Side-chain replacements in a nanobody against a DUF4326 domain-containing protein

The target, a DUF4326 domain-containing protein or one domain of it: MGKVVNLYKEPYDVYIGRPGKGQTGYFGNPITVGKPCPLCNQTHNLSDTLICYERYLRNRIETDERFRLAVKSLQDKTLGCFCKPKPCHGDVLLTVAGELNDHS

The starting binder, a nanobody of 118 residues: EVQLQASGGGLVQPGGSLRLSCAASGIPVSILLISWYRQAPGKQREVVATIFSSGGTEYQDSVEGRFTISRDMAKNTVYLQMNSLKPEDTAVYFCNALSLLGRVRDYWGQGTQVTVSS

This is the structural model for those sequences.
């Protein structure tokens, strides 16, 4: 189905990183390791940022119908990020995209 | 340059039908997420129908069963067939396309007016 790849190592369909190099960062993780989290004001390590990212993602889906449709369309796409093989917000995106397509 | 051109609006009586067209140029419709939006006077723009690049579709509850979104790959066009039209369907209709390949890009067509009245 869908997968997340390191965009330096494999081809990808959709960029999911932060803004830069002509990318808007539409699917990017706004939560930065080592800085206060915009959601909870705590400073996170990598795994904790993914927990807060999931909360951010689910809230955005509930409040932004266009974003929800965009996430739903990711289910069968290859997502490119810089983080792999480490855990990545792209894994959260695919999990949530799968949920959106199962609740049709 | 990517462009979307919506057409097919008009004035119809309640119970009537219209077919809207969204012709795309510069990018194949097969790789786009395409939605029809509508905006009634004084209201926010809302999504009414979506066709995913996979071919799957999704509809707003109030139009399900009455509206059908489809695409013609040869004409590079997405259609919205609107049947059993009601006065509350009166709005300006817009097509929107989201390209996810490589760079995420968002495109809007010009609106086309649909008016349903006696």
């Amino acid at each position: 189905m869908g997968k997340v790849v390191n965009l330096y190592k494999e081809p990808y369909d959709v960029y999911i990183g932060r803004p830069g190099k002509g990318q808007t960062g539409y699917f990017g993780n706004p939560i930065t390791v080592g800085k206060p989290c915009p959601l909870c004001n705590q400073t996170h390590n990598l795994s904790d940022t993914l927990i807060c990212y999931e909360r951010y993602l689910r809230n955005r889906i509930e409040t932004d119908e266009r974003f929800r449709l965009a996430v739903k369309s990711l289910q069968d796409k290859t997502l490119g990020c810089f983080c792999k093989p480490k855990p990545c917000h792209g894994d959260v995106l695919l999990t949530v995209a799968g949920e959106l397509n199962d609740h049709s | 340059e990517v462009q979307l051109q919506a057409s097919g609006g008009g004035l119809v009586q309640p119970g009537g039908s219209l077919r809207l067209s969204c012709a795309a140029s510069g990018i194949p419709v097969s790789i786009l997420l395409i939605s029809w939006y509508r905006q009634a006077p004084g209201k926010q723009r809302e999504v009414v129908a979506t066709i995913f690049s996979s071919g799957g579709t999704e509809y707003q509850d109030s139009v399900e069963g009455r509206f059908t979104i489809s695409r013609d790959m040869a004409k590079n066009t997405v259609y919205l067939q609107m049947n059993s039209l009601k006065p509350e369907d009166t709005a300006v209709y817009f097509c929107n396309a989201l390209s996810l390949l490589g760079r995420v890009r968002d495109y809007w067509g010009q609106g086309t007016q649909v008016t349903v009245s006696s």

The site combined a helical stretch of the target, bearing R66, R68, L69, K72 and S73, with K77 on a strand and loop residues including D13, Y26 and F27. In the starting model, the binder's CDR1, CDR2 and framework lay against the helix, while CDR3 reached from the helix to the loops. Numbering is sequential along each chain and follows no antibody scheme. Nothing was measured; structures and outcomes alike were computed. Each mutant was built on and compared with the baseline, the best design so far.

The affinity of the F52Q+R103K mutant was estimated to be lower than that of the starting design. In CDR2, F52 had rested on target L69, K72 and S73, while R103 in CDR3 had touched target Q23 and hydrogen-bonded to the G22 backbone. The mutant could not be placed reliably, so losing either the aromatic ring or the guanidinium group may have been responsible.

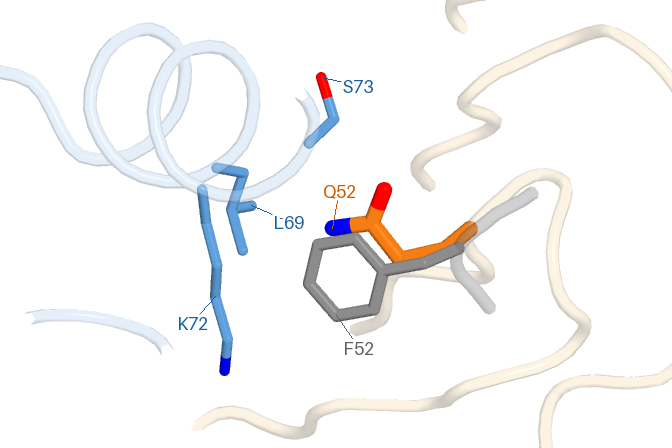
F52Q beside target L69, K72 and S73, with the old side chain gray, the new one orange and target residues blue. Here and below, any dashes link polar atoms that lie close in one sampled model; the text follows the consensus of the predictions, so the two can differ.

With L100V+G102R, binding was expected to increase, and this mutant became the baseline. In CDR3, L100 had packed against target F27, whereas the shorter, branched valine also met V14 and K77. Binder R102 kept glycine's backbone hydrogen bond to target D13 and lost the one to Y15, but gained hydrogen bonds to Y12 and Q23 and lay against Y12. Either replacement could have supplied the gain.

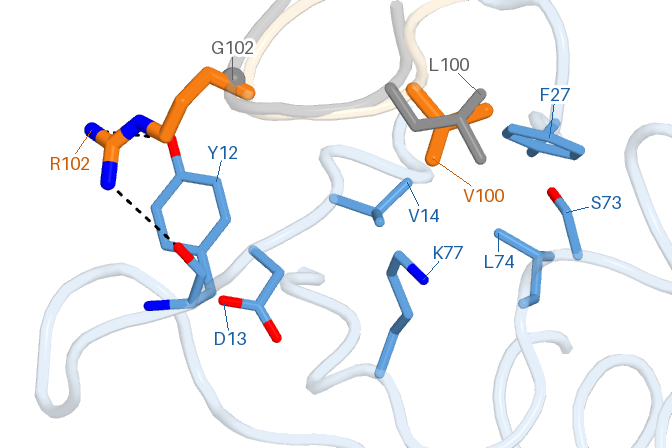
L100V+G102R with target Y12, D13, V14, F27 and K77.

For L33I+D106E, predicted affinity worsened greatly. L33 in CDR1 had touched target L69, and D106 in CDR3 had formed a salt bridge with target R66. Both replacements preserved the chemical class of the side chain, yet no dependable complex emerged, and the contacts did not explain the size of the loss.

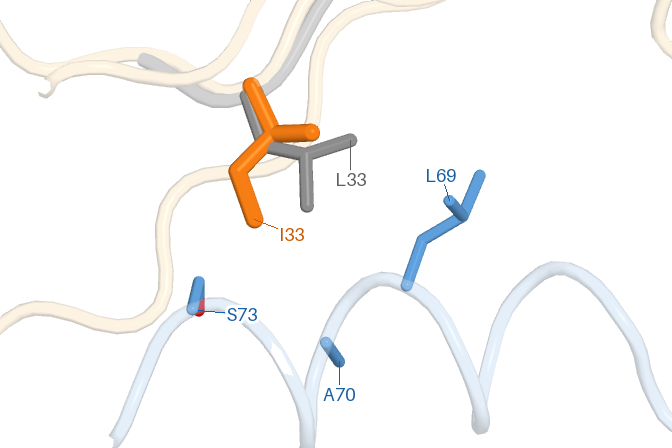
L33I beside target L69, A70 and S73.

The F52S+R105Q mutant was estimated to bind far more weakly than the baseline, and its position on the target was uncertain. R105 in CDR3 had made no lasting contact, whereas binder F52 had covered target L69, K72 and S73. Exchanging that ring for a small polar group was the likelier cause, although it was not tested alone.

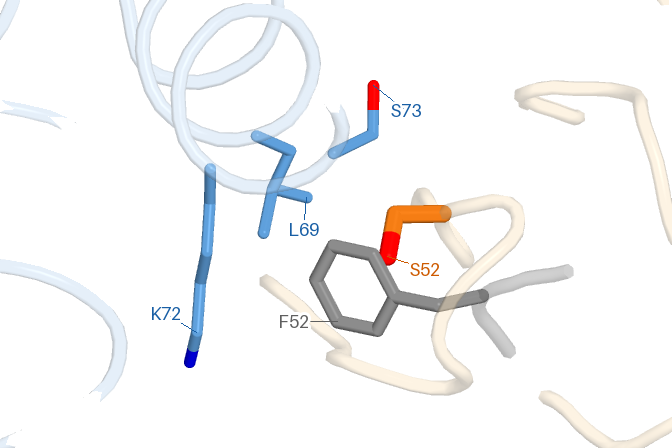
F52S beside target L69, K72 and S73.

With S35G+V100A, binding was expected to stay about level, and the baseline was kept. In CDR1, glycine lost serine's glancing contact with target L69. Binder A100 retained target V14 but not F27 or K77, and binder R102 lost its backbone bond to target D13. New packing may have compensated: binder L32 met target V14 and K77, and framework V47 met target L69.

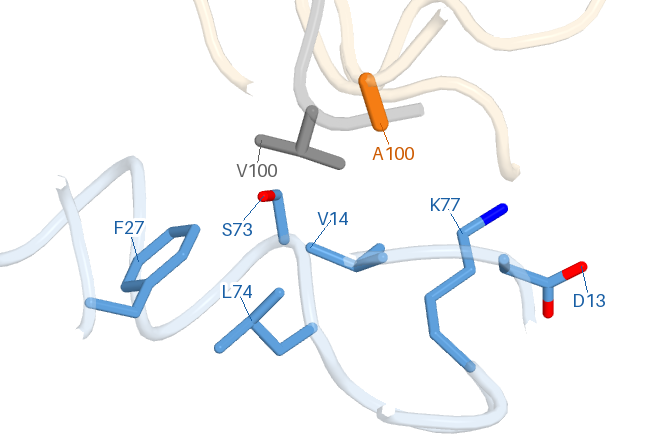
V100A among target V14, F27, L74 and K77.

V100I+L101R lowered the predicted affinity. Binder I100 still met target V14 and F27, but touched S73 in place of K77. Its CDR3 neighbor L101 had also leaned on target K77, whereas arginine only grazed D13. Both replacements thus gave up packing against the lysine, a plausible source of the loss.

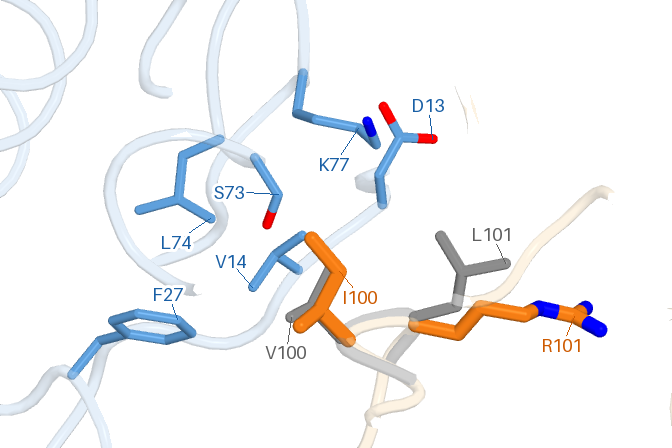
V100I+L101R with target D13, V14, F27, S73 and K77.

The affinity of V104N+D106F was estimated to be far below the baseline's, and no trustworthy arrangement was found. In CDR3, V104 had lain against target Y26 and F27, and D106 had paired with target R66. A polar amide probably suited the aromatic patch poorly, and phenylalanine could not form a salt bridge.

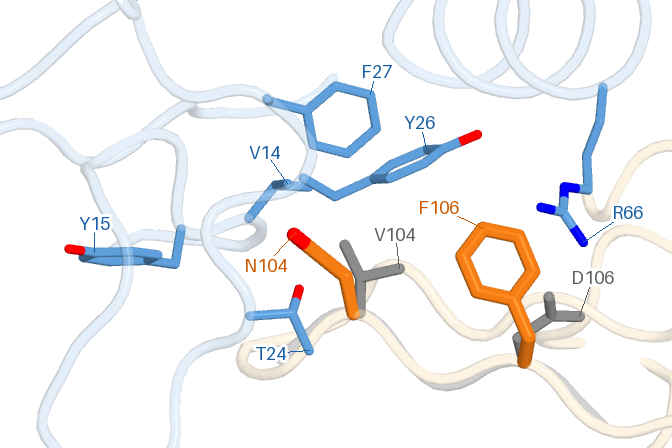
V104N+D106F with target Y26, F27 and R66.

With F52P+E58K, binding was expected to fall sharply, and the new contacts could not be assigned. E58 in CDR2 had formed salt bridges with target R68 and K72, so lysine would bring like charges together. Proline removed the binder's aromatic ring from target L69, K72 and S73 and may also have distorted the loop.

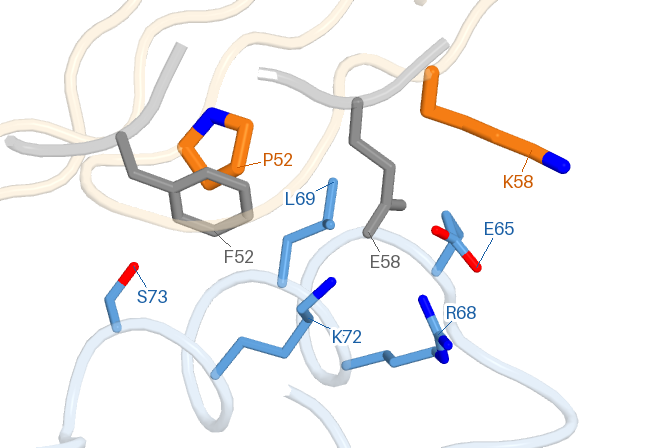
F52P+E58K with target R68, L69, K72 and S73.

For L101R+V104P, predicted affinity worsened. Binder P104 kept valine's contacts with target Y26 and F27, and framework V47 gained target L69. Binder R101, however, traded leucine's packing on target K77 for faint contacts with D13, V14 and Y15. That trade may have been costly, as may proline's constraint on the backbone.

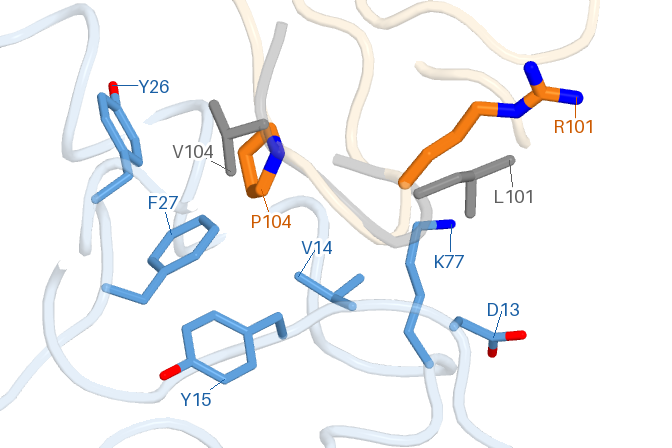
L101R+V104P with target D13, Y26, F27 and K77.

The T50E+E58L mutant was estimated to have much lower affinity than the baseline and had no well-defined placement. T50 in CDR2 had touched target L69, so glutamate would put a charge against a hydrophobic side chain. Leucine at binder position 58 removed the partner of target R68 and K72. An acid at position 50 apparently could not substitute.

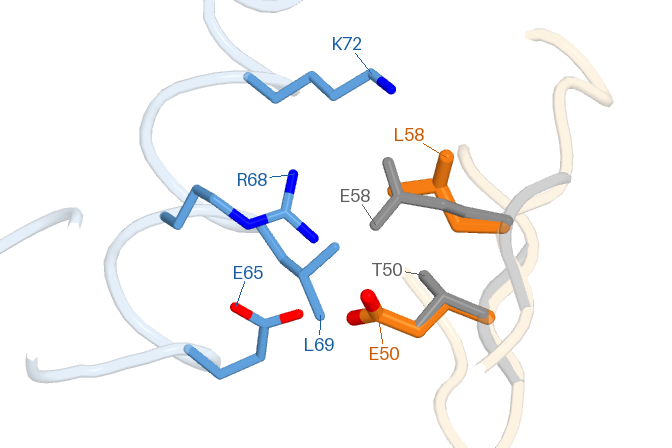
T50E+E58L laid onto the baseline pose, with target E65, R68, L69 and K72.

With S53D+V104F, binding was expected to increase, and both replacements passed into the baseline. In CDR2, S53 had only brushed target K77, whereas aspartate formed a salt bridge with it. Binder F104 packed on target Y26 without valine's contact to F27, and binder L98 ceased to pack on target A70. The new charge pair, the meeting of aromatic rings, or both presumably outweighed these losses.

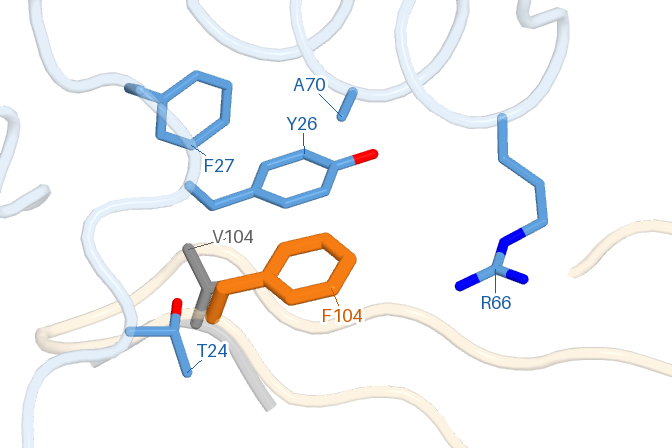
V104F among target T24, Y26, F27, R66 and A70.

L98D+D106H greatly worsened the predicted affinity and left the binding geometry unresolved. L98 in CDR3 had lightly touched target R66 and A70, and binder D106 had paired with that arginine. Histidine, being mostly neutral, would lose the salt bridge, while aspartate at position 98 may have been costly to shield from water.

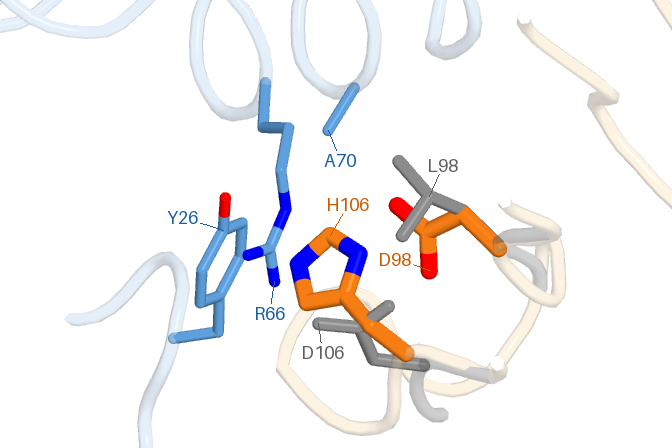
L98D+D106H laid onto the baseline pose, with target Y26, R66 and A70.

The affinity of V100I+R102E was estimated to be lower than the baseline's. Binder I100 kept target V14 and F27 but exchanged L74 and K77 for S73. Binder E102 preserved arginine's packing on target Y12 and its backbone bonds to D13 and Q23. The contacts therefore pointed toward position 100, although the charge reversal could also have mattered.

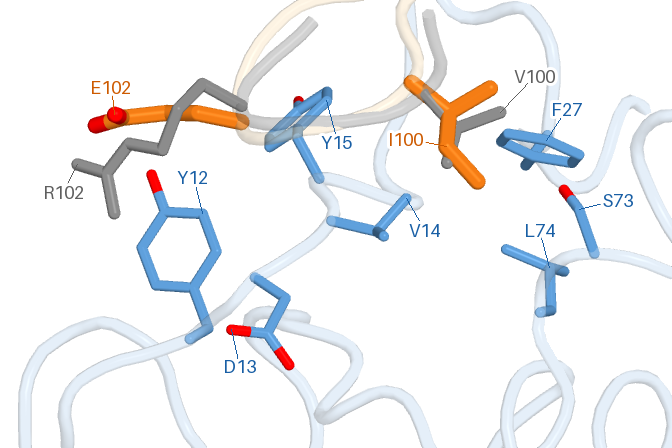
V100I+R102E with target Y12, D13, V14, F27, S73 and L74.

With E58D+D106Y, binding was expected to drop steeply. Binder D58, one methylene shorter than glutamate, held the salt bridge to target R68 but not to K72. Binder Y106 lost the bridge to target R66 and found no steady partner. Together these changes suggested that the acids facing the helix needed sufficient reach as well as charge.

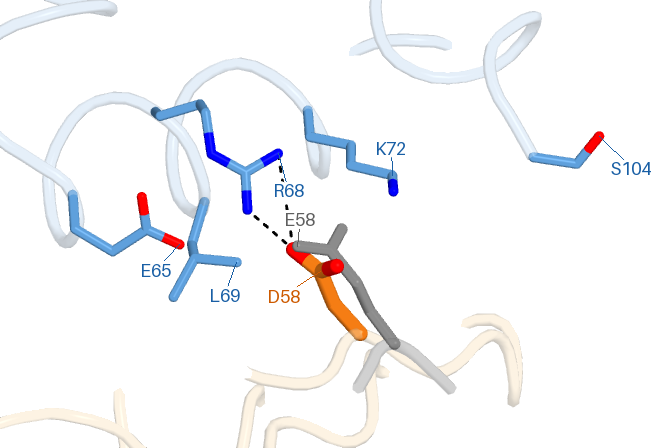
E58D beside target E65, R68, L69 and K72.

For E58K+R102K, predicted affinity was far worse, and the model settled on no convincing complex. Lysine preserved the charge of binder R102, which had rested on target Y12, but reversed that of binder E58, which had faced target R68 and K72. Repulsion there was the more plausible explanation.

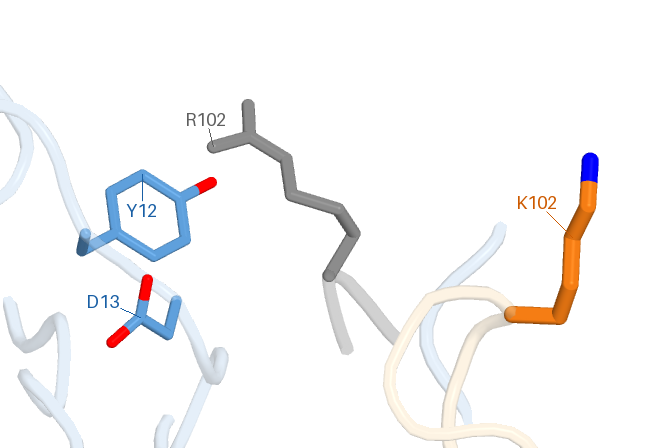
R102K laid onto the baseline pose, with target Y12 and D13.

The V100L+F104V mutant, which restored two starting residues, was estimated to bind more weakly than the baseline. Binder V104 regained target F27, and binder L98 regained target A70. However, binder L100 met only target V14 and F27, losing L74 and K77, and binder L101 also left K77. Leucine seemed to fit this recess less well than valine, although removal of the F104 ring may have contributed.

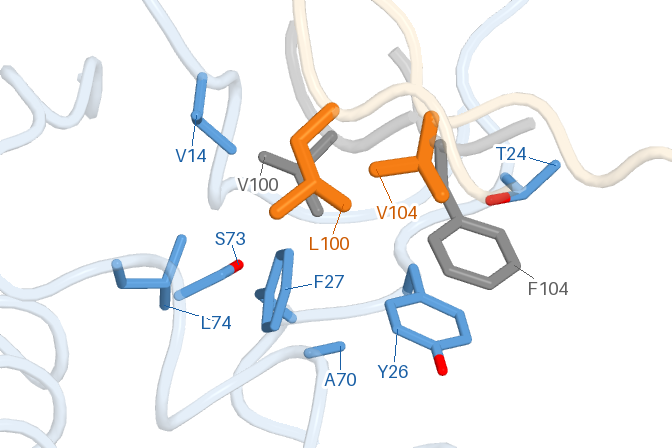
V100L+F104V with target V14, Y26, F27, A70 and L74.

With L98Q+L101S, binding was expected to decrease greatly, and the mutant's orientation on the target was unclear. In CDR3, L98 had skimmed target R66 and A70, and L101 had lain along target K77. Both replacements exchanged a hydrophobic side chain for a polar one, which would probably pack less well against alanine or the hydrocarbon stems of arginine and lysine.

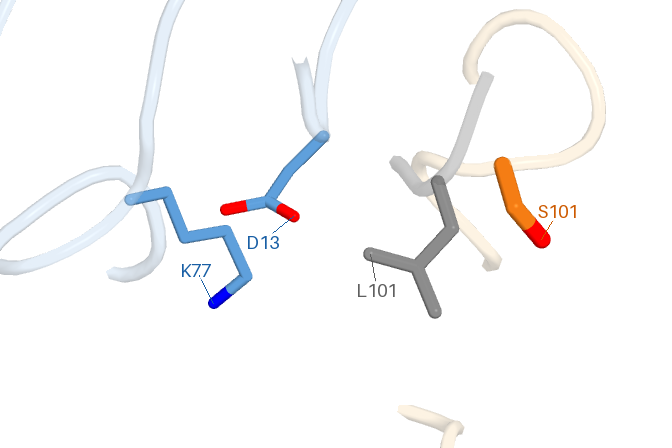
L101S laid onto the baseline pose, with target D13 and K77.

For L33I+D106E, tried again on the current baseline, predicted affinity improved, and both replacements were carried forward. Binder I33 touched target S73, as leucine had in the preceding baseline. The longer binder E106 kept the salt bridge to target R66 and also packed against it, while binder V100 gained target A70. The same pair had caused a large predicted loss before S53D+V104F was present, so its effect apparently depended on the surrounding sequence.

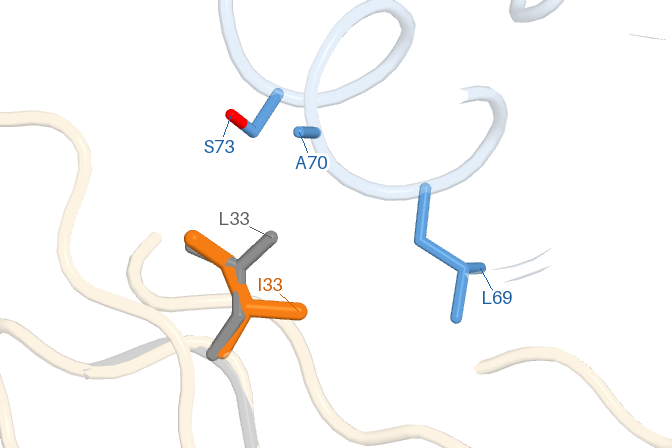
L33I beside target L69, A70 and S73.

The affinity of V100I+F104P was estimated to be far lower than the baseline's. Binder I100 held target V14 and F27 but gave up A70, L74 and K77 for S73, while binder P104 met target Y26 and F27. Nearby, binder L98 shifted from target R66 to A70, binder L101 gained target D13, and binder R103 lost its hydrogen bond to the target G22 backbone. These scattered changes suggested that the bulkier isoleucine, the rigid proline or both had reseated CDR3 less favorably.

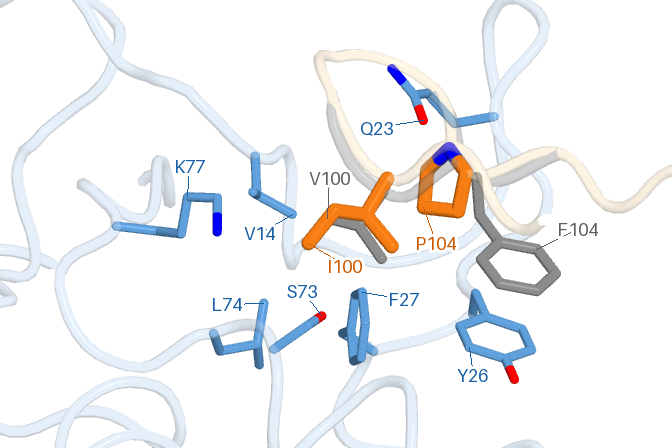
V100I+F104P with target V14, Y26, F27, S73, L74 and K77.

The best design overall carried L33I+S53D+L100V+G102R+V104F+D106E. It was predicted to bind far better than the starting nanobody, with moderate confidence in the modelled interface.

The final binder: EVQLQASGGGLVQPGGSLRLSCAASGIPVSILIISWYRQAPGKQREVVATIFDSGGTEYQDSVEGRFTISRDMAKNTVYLQMNSLKPEDTAVYFCNALSVLRRFREYWGQGTQVTVSS

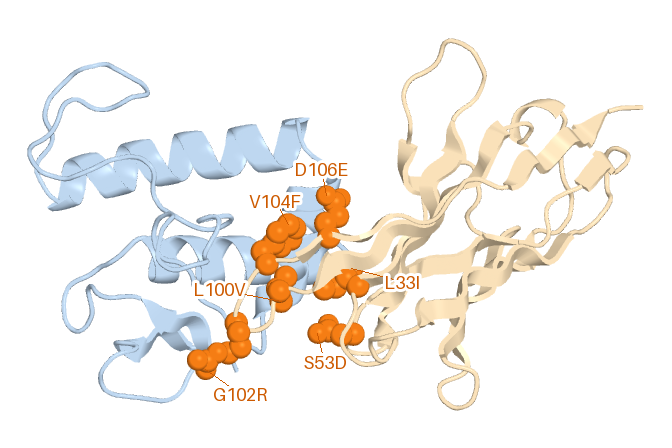
The final complex, with the target pale blue, the binder pale orange and the side chains that differ from the start as orange spheres.

Against this target, the predictions favored acids opposite the basic residues: glutamate at binder position 58 to span target R68 and K72, aspartate at 53 for K77, and an acid at 106 for R66, its preferred length perhaps depending on context. They also favored hydrophobic packing, with binder F52 over target L69, a compact valine at 100 among target V14, F27, A70, L74 and K77, and leucines at 98 and 101 against target R66 and K77. Toward the loops, the favored design placed binder F104 on target Y26 and binder R102 on target Y12, with backbone hydrogen bonds alongside.

The predictions disfavored mutants that removed or reversed the charge at binder position 58 or removed it at 106, put polar groups at 52, 98, 101 or 104, enlarged V100 to isoleucine or leucine, or introduced proline at 52 or 104. Because every replacement came paired with another, these preferences remained inferences from recurring patterns.